# Designing a minibinder for a Telluria antitoxin protein, swap by swap

The target is an antitoxin Xre/MbcA/ParS-like toxin-binding domain-containing protein from the Telluria group.

Target sequence: MTDKSRTGTGAPRSPRTAPPDPASQAKPASFAELMRLSGGSDAVDAIRIGFPAGMIKDAGIYFGVPAQRIRSIARLPETTAHTLVKRGALMDAAASERMWRLADLMSLAQEIFDDEEAAKAWLRTPNLTFHDTAPMDYLDTEPGAIAVRQVLNAIATGGAL

Starting minibinder: MSIQEILRRINEFFMALSPENKRKVIEKAVEVMRSQGFKEERIQLLKAAVENNPENFPDVIQYFVVFILNNPDLRRVLEDFYRFVKEVYESQ

Predicted complex (target, then binder):
């Protein structure tokens, strides 16, 4: 009665399609790779596993900001980050989700600005809407990420949303 | 004045404008964005964001400034726009 008979079926699941692309199963090693994998079920799984702690320094280089600023966004203390990097270890799921949040909003900003350097500059530059704080520095909390997304959406949609 | 102070003053003047004078400043901003090579569909979305909610103006101006920060003429373009907004404010 499992598959076709009653509950109608809806659907027992069909067999899964081809296995995920090996590249999409790879853990992102860089912030740029994270931006390419920032959506969908692969991002959920990658966050739960955790990102390499070296991604903190990589994101700092990518945005042109001190690594300490990225650690503040991820809420990852310096001594913890140093230890994880030395061991080649992964940051935990909470810090990884904060890094994903930064990557996801950078991807959205890139779409809106159609200019990678302008998008980076927007995220790292203090602005009036965020009380002379940079949008990226709001991303350590979910309400902050929502506020940043709302501003980007207003720009993207002409305020329709 | 720093770019941040210029932006602060532009926004302060804009928020104090009458609705008619806000429209005048929005049309000038559109003209400036067009002169700087912004895509027309982007310009119309930015214009609509301010028309739908004037509180979006700081974000529209920040988009403009950040997008063209590597433009050698940015400082002068921003200063000319500031002067325009200030004169509109002082005339009302």
């Amino acid at each position: 009665m499992t598959d076709k008979s009653r509950t109608g079926t809806g659907a027992p699941r069909s067999p899964r399609t081809a296995p995920p692309d090996p590249a999409s199963q790879a853990k992102p090693a860089s912030f740029a790779e994270l931006m390419r994998l920032s959506g969908g079920s692969d991002a959920v799984d990658a966050i739960r596993i955790g990102f390499p702690a070296g991604m903190i320094k990589d994101a700092g280089i990518y945005f042109g900001v001190p690594a300490q600023r990225i650690r503040s966004i991820a809420r990852l203390p310096e001594t913890t980050a140093h230890t994880l990097v030395k061991r080649g270890a992964l940051m935990d799921a909470a810090a990884s989700e904060r890094m994903w949040r930064l990557a996801d909003l950078m991807s959205l900003a890139q779409e809106i600005f159609d200019d990678e350097e302008a998008a980076k500059a927007w995220l790292r530059t203090p602005n009036l809407t965020f009380h002379d704080t940079a949008p990226m520095d709001y991303l350590d909390t979910e309400p902050g990420a929502i506020a940043v997304r709302q501003v980007l959406n207003a720009i993207a949609t002409g305020g329709a949303l | 004045m720093s770019i941040q102070e210029i932006l602060r003053r532009i926004n302060e003047f804009f928020m104090a404008l009458s609705p008619e004078n806000k429209r005048k400043v929005i049309e000038k901003a559109v003209e400036v964005m067009r002169s700087q090579g912004f895509k027309e569909e982007r310009i119309q979305l930015l214009k609509a964001a301010v028309e739908n909610n004037p509180e979006n103006f700081p974000d529209v101006i920040q988009y403009f400034v950040v997008f063209i920060l590597n433009n050698p003429d940015l400082r002068r373009v921003l200063e000319d726009f500031y002067r325009f907004v200030k004169e509109v404010y002082e005339s009302q």

All structures here are computed rather than measured, so read every effect on binding as a prediction.

## 1. L45E

The first candidate puts glutamate in place of Leu45, in the binder's third helix, and is expected to be a much weaker binder. Leucine rests against the target's Thr157 and Gly158, whereas the glutamate version finds no convincing way to dock. A likely reason is that covering a charged group strips away its water, a cost these uncharged neighbors would struggle to repay. Leu45 stays.

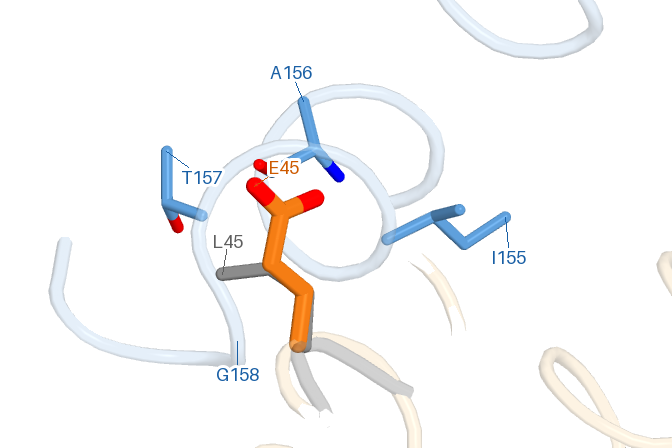
L45E overlaid on the earlier pose, with the old side chain in gray, the new one in orange, and target residues Ile155, Ala156, Thr157 and Gly158 in blue. Dashes in these pictures mark polar contacts in a single prediction; only those that persist from model to model count as bonds in the text.

## 2. N11G

With glycine replacing Asn11 in its first helix, the binder underperforms badly in silico. Asparagine lies against the target's Leu128, and after the swap the whole binding arrangement becomes uncertain. Glycine has no side chain to offer, and its flexibility also tends to destabilize helices. Either effect could be responsible, and the swap is dropped.

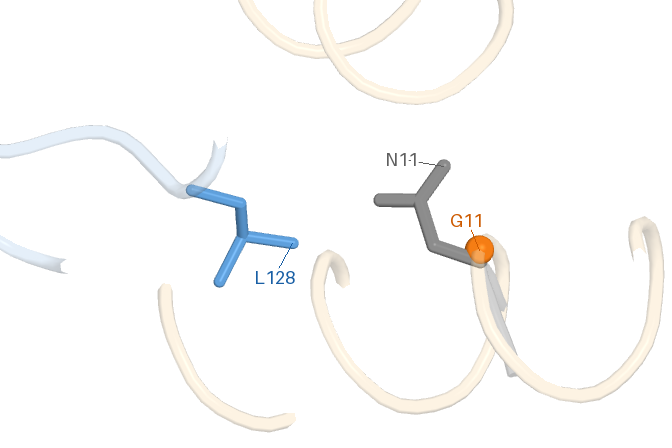
N11G superimposed on the earlier pose, beside the target's Leu128.

## 3. L45H

Histidine at binder position 45 is expected to make a far weaker binder. Leucine's contacts with the target's Thr157 and Gly158 give way to a glancing touch on Ile155, and elsewhere the binder's Phe67 loses contact with the target's Asp115. Together with the glutamate result, this suggests that the spot suits a nonpolar side chain better than a polar one. The working design keeps its leucine.

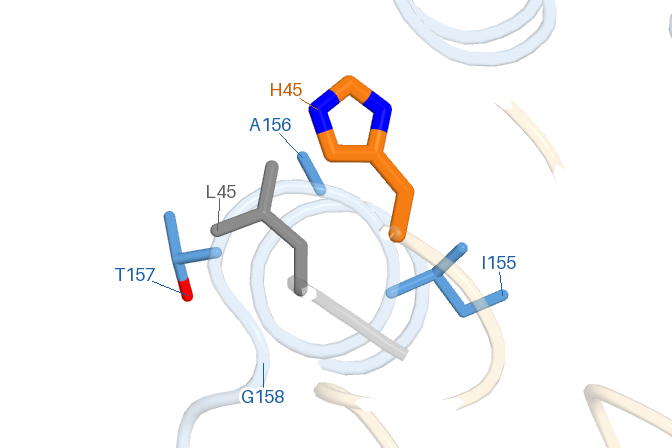
L45H alongside the target stretch from Ile155 to Gly158.

## 4. V66L/F67Y

This candidate changes neighbors in the binder's fourth helix, Val66 to leucine and Phe67 to tyrosine, and underperforms by a wide margin in silico. Valine nestles among the target's Phe113, Ala118, Ala121 and Trp122, while phenylalanine meets Phe113, Asp115 and Ala118. The swaps add only a carbon and a hydroxyl group, yet no dependable complex emerges. This candidate alone cannot say which is to blame, and neither is kept.

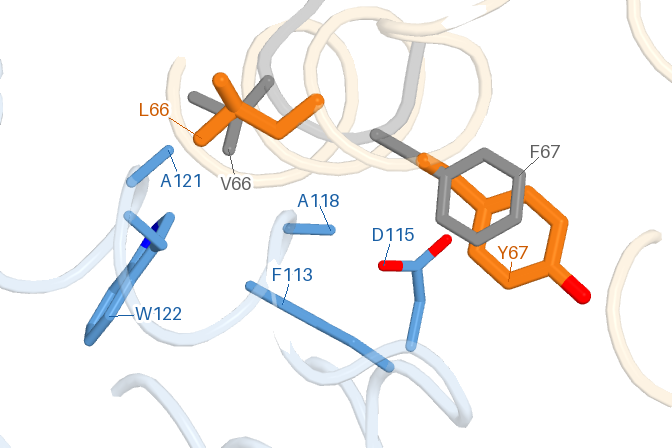
V66L/F67Y with target residues Phe113, Asp115, Ala118, Ala121 and Trp122.

## 5. V66L

On its own, V66L is also expected to give a much weaker binder. Valine's fit against the target's hydrophobic patch around Phe113 and Trp122 is again replaced by uncertain docking, so leucine is enough to cause a large predicted loss without the tyrosine. Shape may be the issue: leucine branches farther from the backbone than valine and fills space differently. Val66 remains.

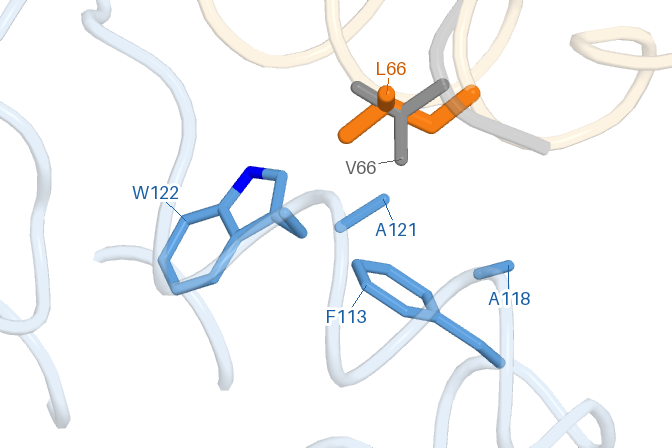
V66L among the target's Phe113, Ala118, Ala121 and Trp122.

## 6. F67D

Swapping the binder's Phe67 for aspartate yields a candidate that severely underperforms in silico. The ring that meets the target's Phe113, Asp115 and Ala118 is gone, and the binder cannot be placed reliably. Aspartate would bring a negative charge close to the target's Asp114 and Asp115, so repulsion plausibly adds to the loss of packing. The starting sequence is still the working design.

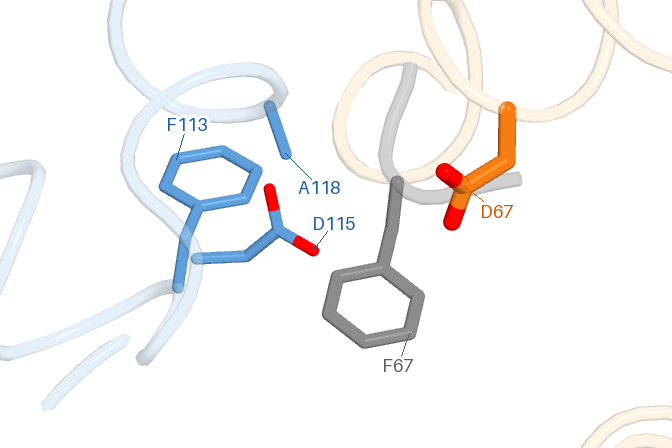
F67D mapped onto the earlier pose, near the target's Phe113, Asp115 and Ala118.

## 7. N56M/P58W

Methionine replaces Asn56 and tryptophan replaces Pro58 in the binder's fourth helix, and the result is expected to be a far weaker binder. The original residues only graze the target, Asn56 at Ala154 and Pro58 at Leu128 and Thr129. With the larger pair, no clear binding mode appears. Tryptophan may be too bulky beside that target loop, but its effect cannot be separated from methionine's. Both are discarded.

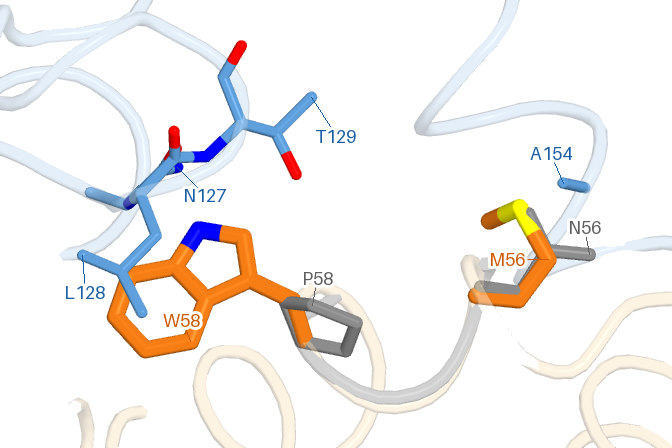
N56M/P58W overlaid on the earlier pose, with target residues Asn127, Leu128, Thr129 and Ala154.

## 8. F67K

With lysine in place of the binder's Phe67, the candidate outperforms the working design in silico. Lysine gives up the ring's packing against the target's Asp115 and Ala118, but still leans on Phe113 and adds a hydrogen bond to that residue's backbone.

Lysine combines a greasy stem with a charged tip that donates hydrogen bonds, which lets it do both jobs. Its positive charge probably also suits the acidic neighborhood, consistent with aspartate's poor showing, although no salt bridge appears. F67K joins the working design.

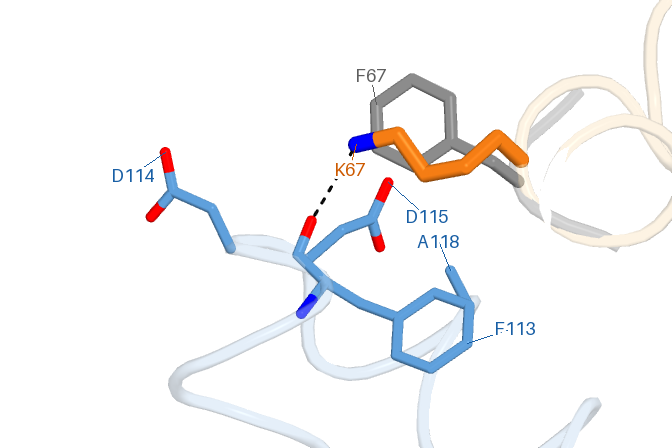
F67K beside the target's Phe113, Asp114, Asp115 and Ala118.

## 9. R42Y/A48M

Changing Arg42 to tyrosine and Ala48 to methionine, both in the binder's third helix, is expected to produce a much weaker binder. Arginine hydrogen-bonds to the target backbone at Ile112 and Ile155, and alanine sits close against the target's Gly158. The new pair leaves the docking unresolved. Tyrosine may fail to reproduce arginine's bonds, methionine may crowd a tight spot, or both. Neither is carried forward.

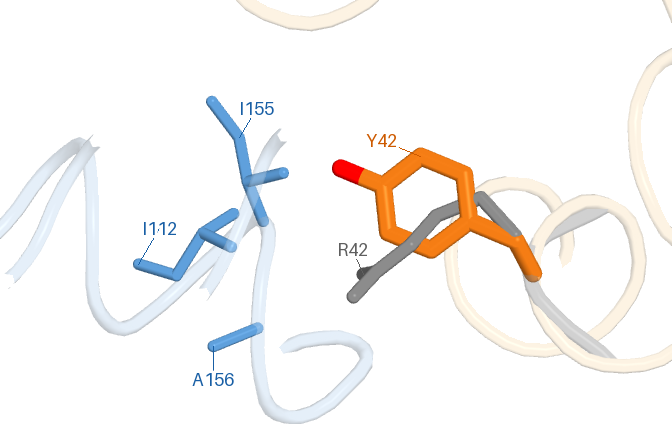
R42Y placed on the earlier pose, with the target's Ile112, Ile155 and Ala156.

## 10. Y63I

This candidate trades Tyr63 in the binder's fourth helix for isoleucine and underperforms heavily in silico. Isoleucine touches the same target residues, Phe113 and Ile155, but the surrounding contacts shift. The binder's Val66 and Lys67 both lose their packing against Phe113, and a new salt bridge from Lys67 to the target's Asp115 does not make up the difference. The aromatic ring may help seat this whole stretch of helix, and it stays.

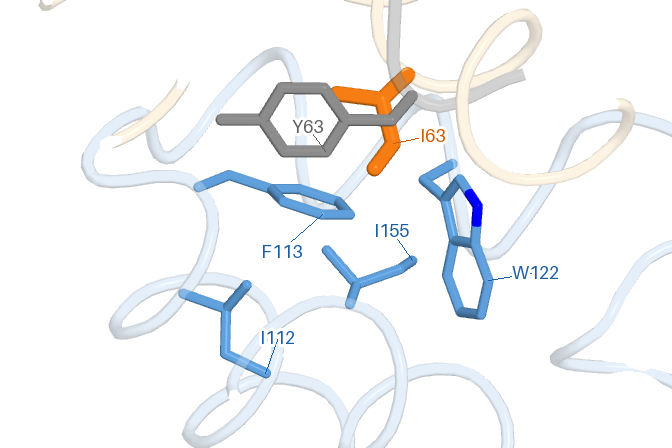
Y63I with target residues Ile112, Phe113, Trp122 and Ile155.

## 11. K39R

Arginine replaces Lys39 in a binder loop, and the candidate performs about level with the working design in silico. Lysine forms a salt bridge with the target's Asp114, while arginine makes no lasting contact. That bridge apparently contributes little, as is common for charge pairs exposed to water. Lys39 is retained.

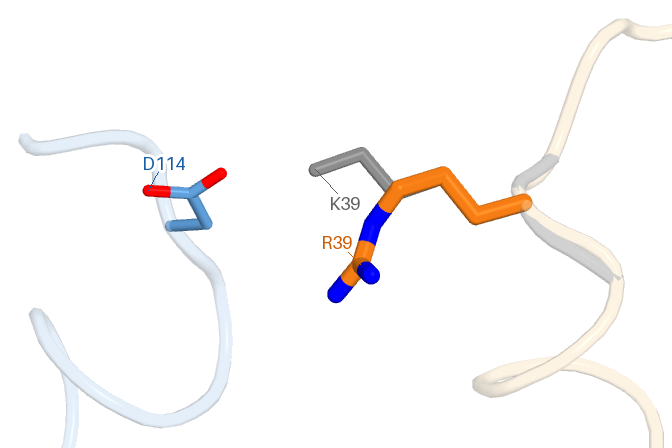
K39R and the target's Asp114.

## 12. P58K/V66H

With lysine for Pro58 and histidine for Val66, both in the binder's fourth helix, this candidate is expected to be a stronger binder. Lys58 settles against the target's Leu128 and Thr129, which proline only skims. His66 preserves valine's contacts with the target's Phe113, Ala121 and Trp122 and also reaches Thr125.

Elsewhere, the binder's Gln4 gains a hydrogen bond to the target's Asp132, and its Gln62 bonds to the target's Asn127 and the backbone of Leu128. In exchange, binder residues Asn11 and Asp59 lose their packing against Leu128 and Thr129, respectively, and Arg42 lets go of the target's Ile112.

Histidine's flat, partly polar ring may suit a patch that combines aromatic residues with a threonine, and flexible lysine may adapt well to the loop. Neither swap is tested alone, so the credit belongs to the pair, and both enter the working design.

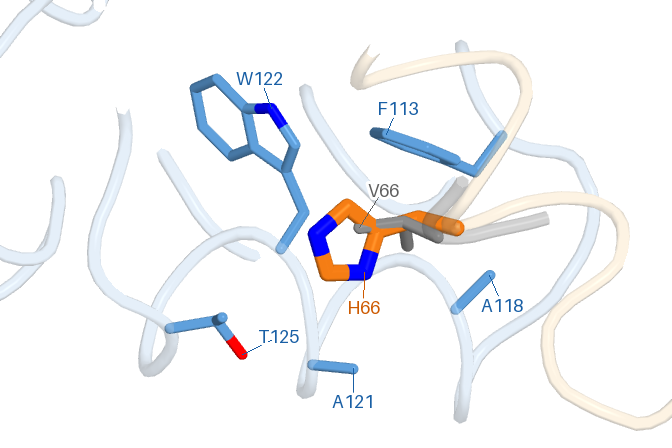
V66H among the target's Phe113, Ala118, Ala121, Trp122 and Thr125.

## 13. R42W

Tryptophan in place of the binder's Arg42 underperforms sharply in silico. In the working design, arginine still hydrogen-bonds to the target backbone at Ile155; with tryptophan, there is no trustworthy docked structure. A broad, rigid ring probably cannot deliver a hydrogen bond donor where arginine's long, flexible arm does. Arg42 stays.

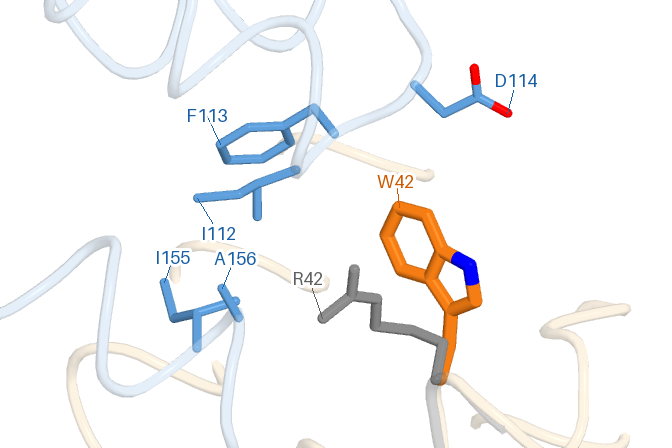
R42W superimposed on the earlier pose, with the target's Ile112, Phe113, Asp114, Ile155 and Ala156.

## 14. K39R

K39R returns, now in a binder carrying Lys58 and His66, and predicted binding is essentially unchanged. Here lysine makes only marginal contact with the target's Asp114, and arginine does the same. Either positive residue seems acceptable at this edge of the interface, and the working design keeps lysine.

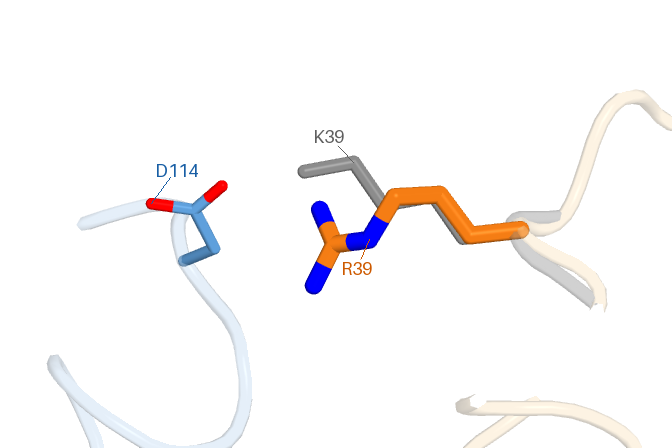
K39R shown with target residue Asp114.

## 15. F38L

Replacing Phe38 in the binder's loop with leucine is expected to give a binder of similar strength. Neither side chain has a persistent contact with the target, which fits the neutral result. The swap is not adopted.

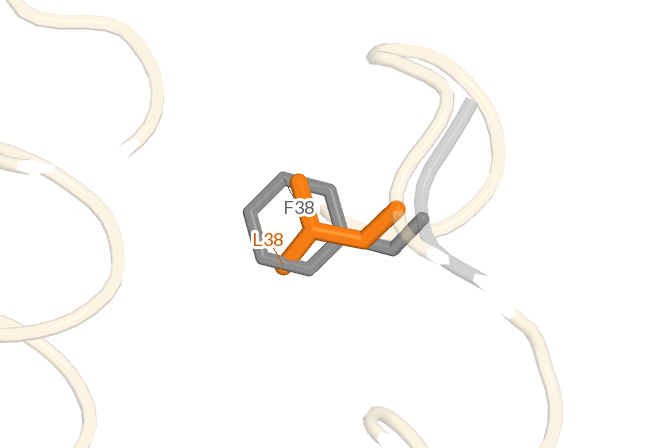
F38L, with no target residue near enough to draw.

## 16. R42V

Valine at binder position 42 is expected to make a much weaker binder. Arginine's hydrogen bond to the backbone of the target's Ile155 is beyond a short hydrocarbon side chain, and the binder's placement becomes doubtful. Since small valine and large tryptophan both fare poorly, arginine's reach and bonding ability look more important than bulk alone. The working design is unchanged.

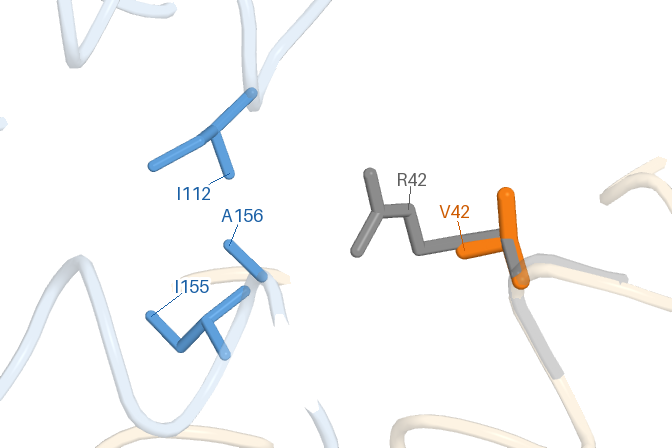
R42V overlaid on the earlier pose, near the target's Ile112, Ile155 and Ala156.

## The final design

The best design overall carries P58K/V66H/F67K. It is expected to be a much stronger binder than the starting sequence, and its interface is predicted with confidence.

Final sequence: MSIQEILRRINEFFMALSPENKRKVIEKAVEVMRSQGFKEERIQLLKAAVENNPENFKDVIQYFVHKILNNPDLRRVLEDFYRFVKEVYESQ

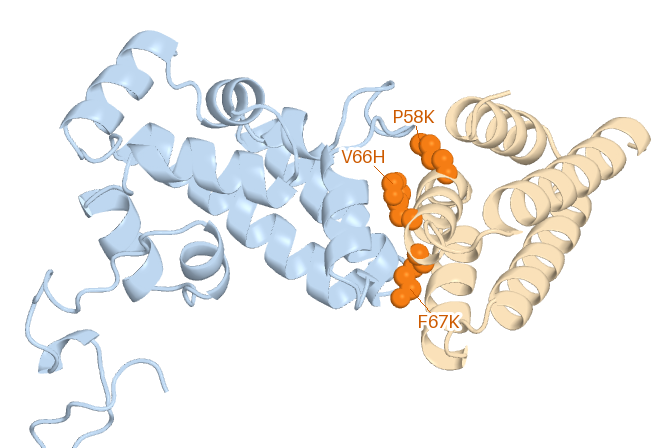
The whole final complex, with the target in pale blue, the binder in pale orange and the side chains changed by P58K/V66H/F67K as orange spheres.

## What this target wants from a binder

The predictions favor a fourth helix seated against the target's Phe113. On the binder, that means an aromatic Tyr63 that also reaches the target's Ile112 and Ile155, and a Lys67 that combines packing with a backbone hydrogen bond. His66 and Lys58 are favored as a pair, placing a polar ring by the target's Trp122 and Thr125 and a flexible chain along Leu128 and Thr129. The binder's Asp59 and Gln62 add hydrogen bonds to that loop, while Gln4 and Arg8 in the first helix engage the target's Asp132, though no swap tests these residues.

Along the target's Ile155 to Gly158, the models favor a third helix with a long hydrogen bond donor at Arg42 and a nonpolar side chain at Leu45. The binder's small Ala48 and Ala49 lie against Gly158, and its Asn52 bonds to that glycine's backbone. Binder loop positions 38 and 39 tolerate the conservative swaps tried, with no predicted gain.

The predictions argue against glutamate or histidine at binder position 45, aspartate at 67, isoleucine at 63, glycine at 11 and the loss of Arg42. They also disfavor the N56M/P58W pair and, at least alongside Phe67, leucine at 66. Hydrophobicity alone does not appear to satisfy this surface: the favored design combines close packing with polar groups that reach the target's exposed backbone.